The target is 7,8-dihydroneopterin aldolase from Gammaproteobacteria.

Target sequence: MNLTSLLYSQLDTIYIEALKTQAIIGIYDWERANRQPLIFDIEMDLPLKSAAMTDDITQTVDYKTVCDQVIEFVENSEFELLETLVEQICEQIFSKHPTVMVIRLKVSKPMAVEQTDTVGLKVTRCR

Starting binder sequence: HINLSDEELAEMVMEIFKENYMENYGMTEEEAEEKLKSVSFEHALFLARVLREALEKEEKAANQ

Folding the sequences together gives this model.
């Protein structure tokens, strides 16, 4: 087993389910003029055993802080592409939370296509 | 394997991250190295200890 695979096999997941916020996102005139709801599902992989054994918050991630940071970033953004938005969110998380090694991020735009419950984008990013 | 210092293992962790930035984000080596400056030495050592424990477990299993 190579070192990359071995290291990544040691990870657990902190998750955030259905984080609701709103933003200017998209290319259409109505999207440029109006905030629309966005829903995020976020999984963050990191080695949690050490933090658990030492009761040390600096060895883990505070999911409340991640939520607040994502909301603030998203609500102050005006990107045209979902791809850009999700890339920037992953960058923000990696930059601010050095212990996070993998992010799985799903964004949903429930108002974008009338005939659907939602459309969106899922990405996986490794540090 | 486990004959490496924590500092040497931390360097290997940083190399894993550098390779990811270059392969998955299209960064040049110089861009990836600049990005890595945001990873503190303390966090790199933490991950090095995680990797050491995993390597020791692998070695023990191979010797059984």
């Amino acid at each position: 087993m190579n070192l990359t695979s071995l290291l990544y096999s040691q990870l657990d997941t902190i998750y955030i389910e259905a984080l609701k916020t709103q933003a200017i996102i998209g290319i259409y005139d109505w999207e440029r003029a109006n905030r629309q709801p966005l829903i995020f599902d976020i999984e963050m992989d990191l080695p949690l055993k050490s933090a658990a054994m030492t009761d040390d918050i600096t060895q883990t991630v505070d999911y409340k802080t991640v939520c607040d940071q994502v909301i603030e970033f998203v609500e102050n953004s005006e990107f045209e592409l979902l791809e850009t938005l999700v890339e920037q969110i992953c960058e923000q998380i990696f930059s601010k939370h050095p212990t996070v090694m993998v992010i799985r991020l799903k964004v949903s735009k429930p108002m974008a296509v009338e005939q659907t419950d939602t459309v969106g984008l899922k990405v996986t990013r490794c540090r | 394997h486990i004959n490496l210092s924590d500092e040497e293992l931390a360097e290997m962790v940083m190399e894993i991250f550098k390779e990811n930035y270059m392969e998955n984000y299209g960064m040049t080596e110089e861009e990836a190295e600049e990005k890595l400056k945001s990873v503190s030495f303390e966090h790199a050592l933490f991950l090095a200890r995680v990797l050491r424990e995993a390597l020791e477990k692998e070695e023990k299993a191979a010797n059984q």

All structures and binding effects described here are computed predictions, not experimental measurements.

## Mutant 1

The p.Tyr25Arg + p.Phe46Met + p.Leu47Ser variant is predicted to bind worse than its parent, the starting binder. In the parent, Tyr25 lies against target Arg125, Phe46 against target Pro47, Ser50 and Gln59, and Leu47 against target Pro47 and Met101. The mutant cannot be placed reliably. Lost nonpolar packing is a plausible cause, but no single substitution can be blamed.

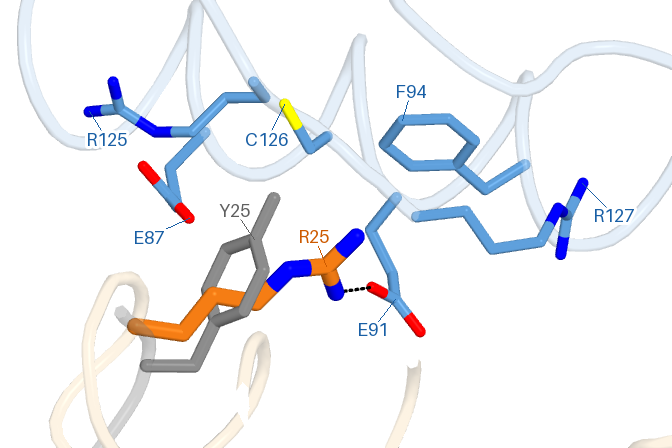
p.Tyr25Arg near target Glu91, Phe94 and Arg125, with the old side chain gray, the new one orange and target residues blue. Dashes in these pictures mark polar contacts in a single prediction; only those that persist from model to model count as bonds in the text.

## Mutant 2

For p.Ser40Pro, we'd expect stronger binding than the parent's. Ser40, in a binder loop, has no lasting target contact, whereas proline rests on target Pro98, and binder His43 gains a hydrogen bond to that residue's backbone. Proline probably adds nonpolar contact while stiffening the loop. This mutant becomes the parent.

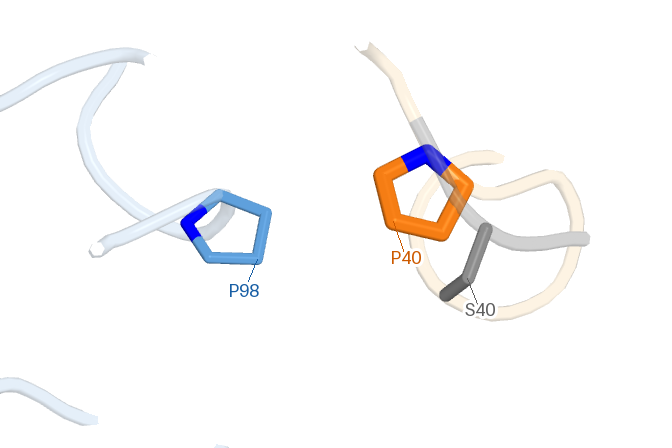
p.Ser40Pro beside target Pro98.

## Mutant 3

Carrying p.Val50Ser, the binder is predicted to be much weaker than the parent. Val50, on binder helix 3, packs against target Gln10 and Pro47; with serine, no dependable complex emerges. A small hydroxyl side chain likely suits the nonpolar proline ring poorly.

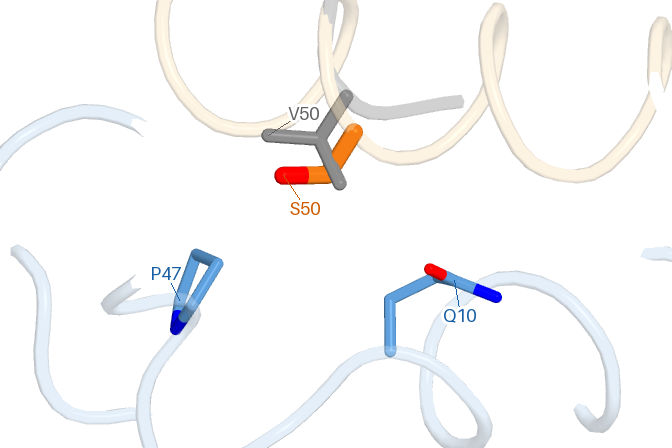
p.Val50Ser beside target Gln10 and Pro47.

## Mutant 4

The p.Lys35Thr + p.Leu51Asp variant is modelled as binding far worse. The parent's Lys35, on helix 2, forms a salt bridge with target Glu91, and its Leu51, on helix 3, meets target Leu6 and Leu7. The mutant's placement is uncertain. Removing the charge pair and putting a carboxylate against leucines could both be costly.

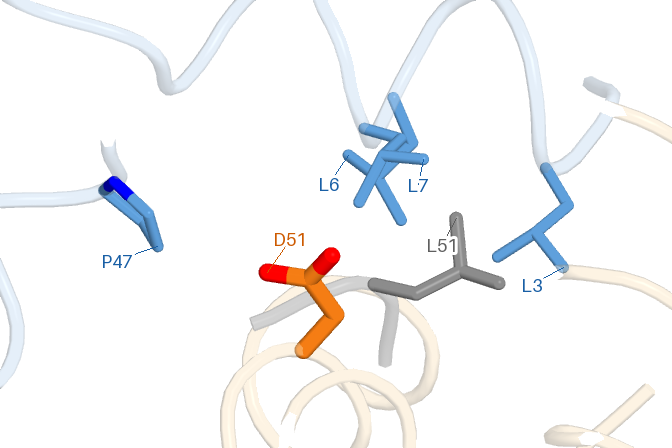
p.Leu51Asp near target Leu3, Leu6, Leu7 and Pro47.

## Mutant 5

For p.Tyr25Asp + p.His43Leu + p.Glu58Val, we'd expect weaker binding than the parent's. Binder Asp25 loses tyrosine's packing and its hydrogen bond to the target Cys126 backbone. Binder Leu43 touches target Pro98 and Arg127 but cannot reproduce histidine's hydrogen bond, and binder Val58 only grazes target Leu6, where glutamate packs. These losses may add up.

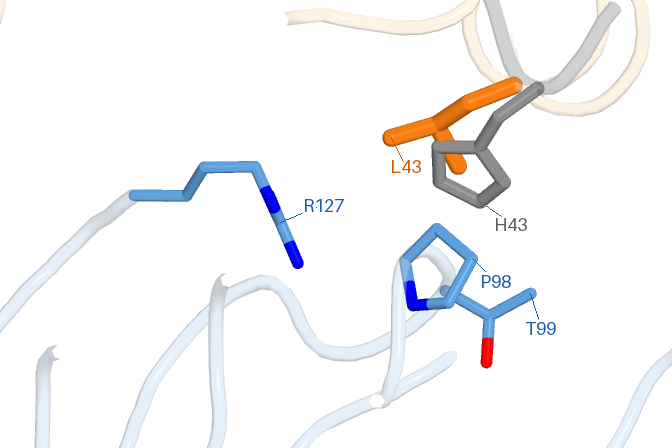
p.His43Leu near target Pro98, Thr99 and Arg127.

## Mutant 6

With p.Phe46His + p.Glu53Trp, both on helix 3, the binder is predicted to be weaker than the parent. Its His46 hydrogen-bonds to target Gln59 but gives up target Pro47. Its Trp53 leans on target Lys49 where glutamate forms a salt bridge, and its His43 no longer bonds to target Pro98. The new contacts apparently do not repay these losses.

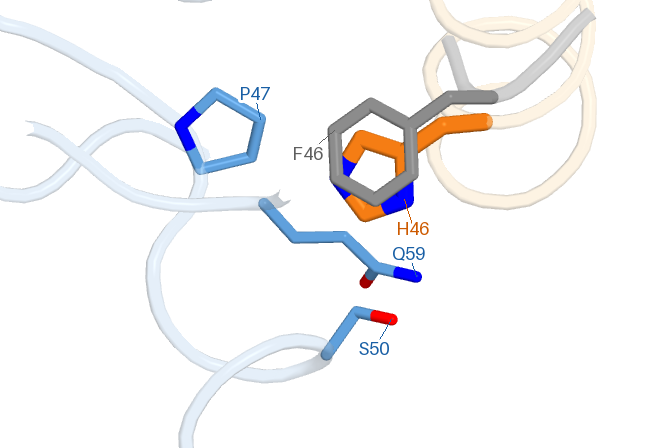
p.Phe46His near target Pro47, Ser50 and Gln59.

## Mutant 7

The p.Ile16Trp variant is predicted to bind worse. Either side chain on binder helix 1 contacts target Leu3 and Thr4. Despite some gains elsewhere, binder Met12, Val13 and Asn20 lose their respective contacts with target Leu3, Leu7 and Tyr8, suggesting that the bulky indole displaces its neighbours.

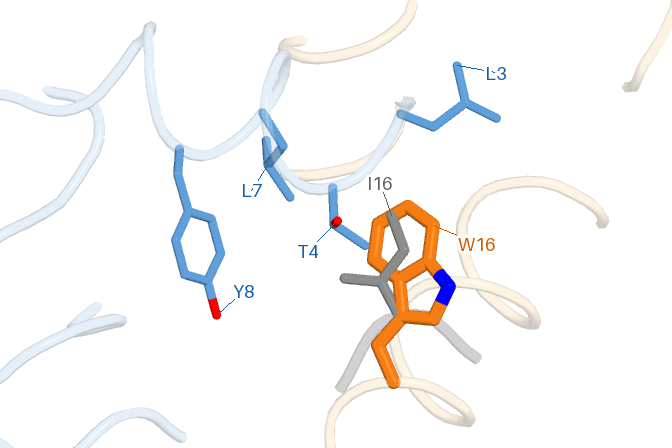
p.Ile16Trp near target Leu3, Thr4, Leu7 and Tyr8.

## Mutant 8

For p.Leu51Trp, we'd expect far weaker binding than the parent's. Leucine nestles against target Leu6 and Leu7, while tryptophan yields no trustworthy bound arrangement. Hydrophobicity alone seems insufficient here; shape probably matters too.

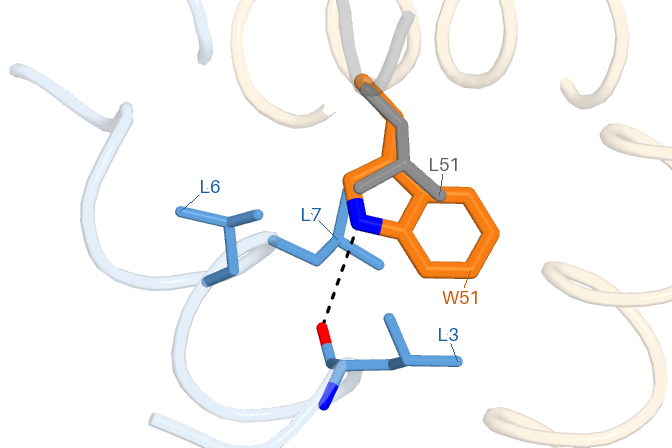
p.Leu51Trp near target Leu3, Leu6 and Leu7.

## Mutant 9

Carrying p.Val39Tyr, the binder is predicted to be stronger than the parent. From the binder loop, valine only brushes target Arg127. Tyrosine packs against target Pro98 and Arg127 and hydrogen-bonds to the Pro98 backbone, which binder His43 ceases to do. Its longer reach and hydroxyl likely explain the gain. This mutant becomes the parent.

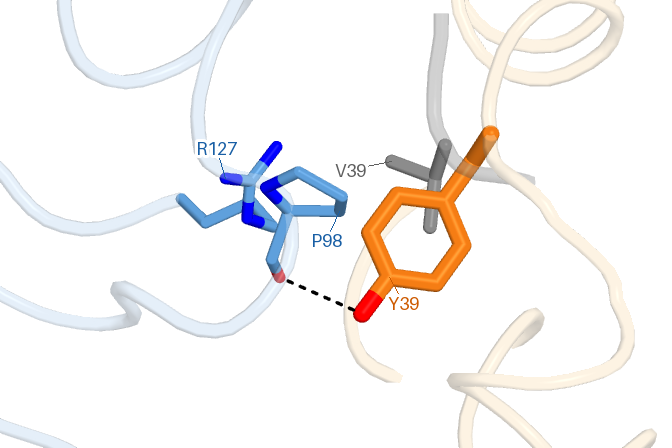
p.Val39Tyr beside target Pro98 and Arg127.

## Mutant 10

The p.Asn20Gln + p.Lys57Glu variant is modelled as binding about as well as the parent, which is retained. On binder helix 1, Asn20 hydrogen-bonds to target Tyr8, whereas glutamine only skims target Thr4, Tyr8, Cys126 and Arg127. Neither residue at binder position 57 holds a contact. The lost bond appears dispensable here.

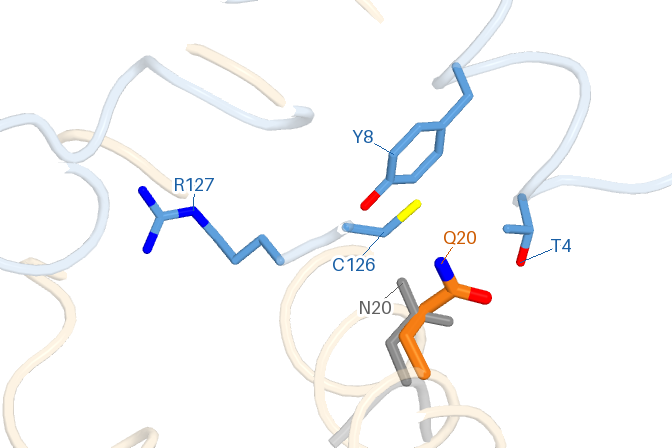
p.Asn20Gln near target Thr4, Tyr8, Cys126 and Arg127.

## Mutant 11

For p.Tyr39Leu + p.Phe46Ile, we'd expect weaker binding than the parent's. Binder Leu39 still touches target Pro98 but loses the hydrogen bond and the contact with target Arg127. Binder Ile46 scarcely reaches target Gln59 and leaves target Pro47 and Ser50. Either loss could contribute.

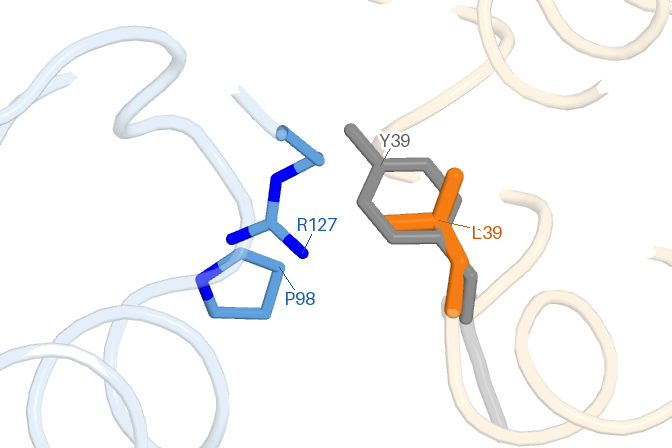
p.Tyr39Leu beside target Pro98 and Arg127.

## Mutant 12

With p.Asn20Gly + p.Phe46Ile, the binder is predicted to be stronger, and it becomes the parent. Glycine drops the hydrogen bond to target Tyr8, and isoleucine keeps only target Gln59 among phenylalanine's partners, so the contacts do not explain the gain. Tolerance of binder Ile46 here suggests that p.Tyr39Leu is the liability in mutant 11.

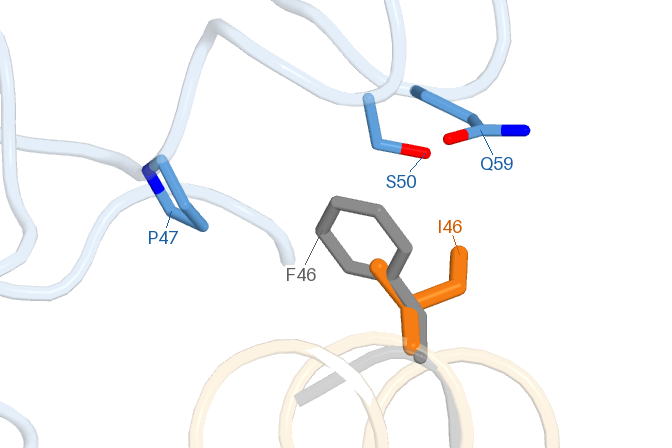
p.Phe46Ile near target Pro47, Ser50 and Gln59.

## Mutant 13

The p.Tyr39Gln + p.Leu51Tyr + p.Ala54Arg variant is predicted to bind far worse. Binder Tyr51 hydrogen-bonds to the target backbone at Leu7, and binder Arg54 does so at Leu6, Ser9 and Gln10. However, the binder shifts: its Gln39 lacks tyrosine's hold on target Pro98 and Arg127, and its Tyr25 loses the bond to target Cys126. The larger helix 3 side chains may force this movement.

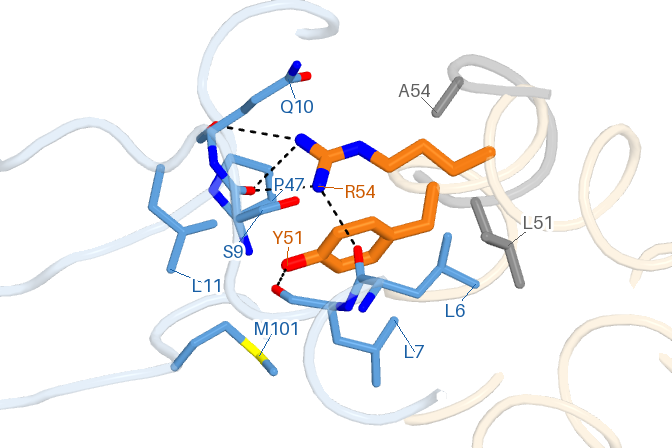
p.Leu51Tyr + p.Ala54Arg near target Leu6, Leu7, Ser9 and Gln10, with the old binder superimposed on the new pose.

## Mutant 14

For p.Val50Ala + p.Ala54Gly, we'd expect stronger binding than the parent's. Binder Ala50 keeps target Pro47 but releases target Gln10, and binder Gly54 hardly meets target Leu6 and Gln10, where alanine packs. Some neighbouring contacts disappear, while binder Ile46 and Leu47 gain target Thr99 and binder Glu53 gains target Gln10. Smaller residues may let helix 3 settle differently, and alanine, unlike serine, keeps position 50 nonpolar. Both substitutions carry forward.

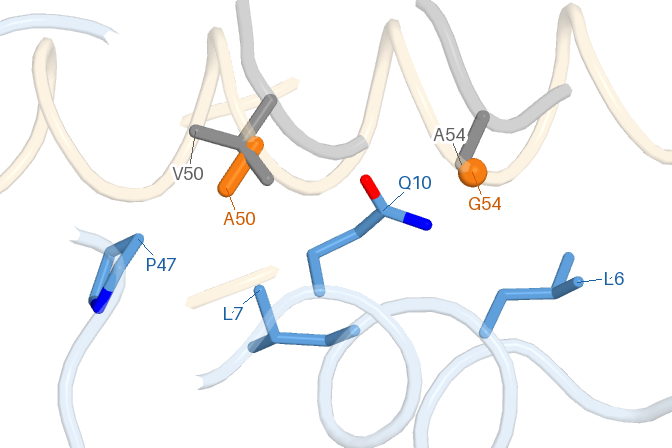
p.Val50Ala + p.Ala54Gly near target Leu6, Leu7, Gln10 and Pro47.

## Mutant 15

Carrying p.Tyr25Met + p.Ala50His, the binder is predicted to be weaker than the parent. Histidine adds packing and hydrogen-bonds to the backbone of target Leu7 and Ser9, but methionine loses tyrosine's bond to target Cys126. Binder Leu47 and Glu53 also give up their recently gained contacts. The missing tyrosine, crowding by histidine, or both may be responsible.

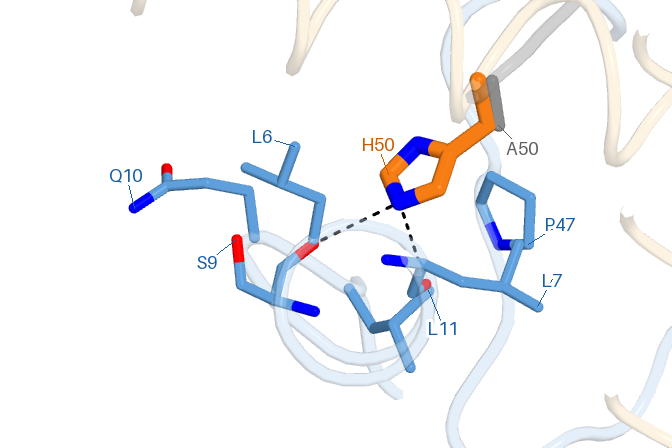
p.Ala50His near target Leu7, Ser9, Gln10, Leu11 and Pro47.

## Mutant 16

The p.Phe17Glu + p.Leu51Met variant is modelled as binding far worse. On binder helix 1, Glu17 still meets target Met101 and Arg127, but puts a charge where an aromatic ring covers the methionine, which is probably unfavourable. Binder Met51 contacts target Leu3 in place of Leu7 and may share the blame.

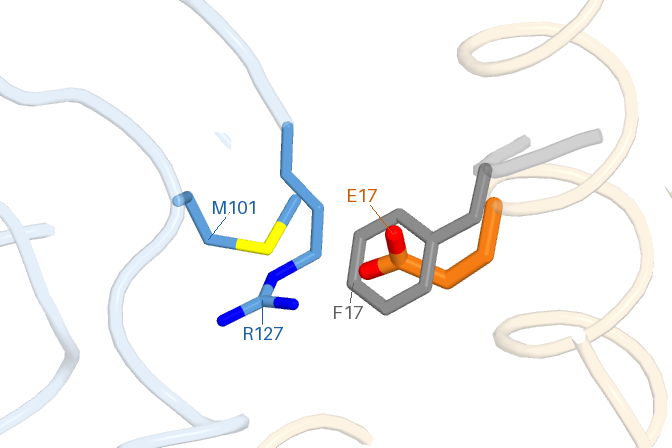
p.Phe17Glu beside target Met101 and Arg127.

## Mutant 17

For p.Leu4Glu + p.Gly20Gln + p.Lys57Glu, we'd expect stronger binding than the parent's. Where glycine barely reaches target Arg127, glutamine hydrogen-bonds to its backbone and to target Tyr8. Binder Glu57 removes a positive charge near target Lys49 and hydrogen-bonds to target Gln10. Binder loop position 4 holds no contact either way. The new polar contacts plausibly help, though their absence in mutant 10 suggests that they depend on the surrounding residues. All three substitutions are kept.

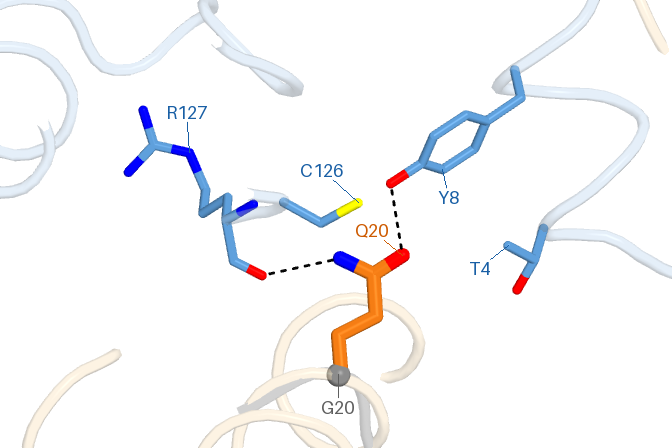
p.Gly20Gln near target Thr4, Tyr8, Cys126 and Arg127.

## Best design and target preferences

Mutant 17 is the best design overall, with a confidently modelled interface and far stronger predicted binding than the starting binder. It carries p.Leu4Glu + p.Asn20Gln + p.Val39Tyr + p.Ser40Pro + p.Phe46Ile + p.Val50Ala + p.Ala54Gly + p.Lys57Glu.

Final sequence: HINESDEELAEMVMEIFKEQYMENYGMTEEEAEEKLKSYPFEHALILARALREGLEEEEKAANQ

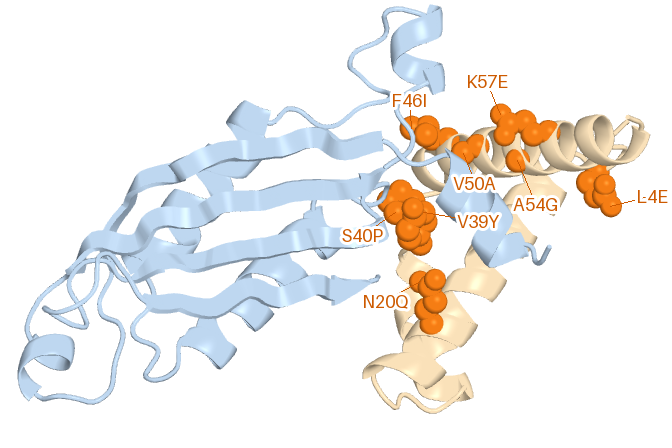
The final complex, with the target pale blue, the binder pale orange and side chains that differ from the start as orange spheres.

The predictions favor aliphatic binder side chains over target Leu3, Leu6 and Leu7, notably Ile16 and Leu51, and an aromatic Phe17 against target Met101 and Arg127. In the binder loop, Tyr39 and Pro40 each improve predicted binding, and both engage target Pro98. On binder helix 3, Ile46 is accommodated, and the small Ala50 and Gly54 are favored as a pair.

Around this core, the preferred design pairs binder Lys35 with target Glu91 and binder Glu53 with target Lys49. Its Gln20, Tyr25 and Glu57 supply hydrogen bonds, although none of these polar positions is tested alone.

The predictions disfavor tryptophan at binder positions 16 and 51 and serine at 50. Every mutant that replaces binder Leu51, Tyr25 or Tyr39 also fares worse, usually with other substitutions alongside. Bulky residues on the target-facing side of helix 3 appear best avoided, even when they add hydrogen bonds.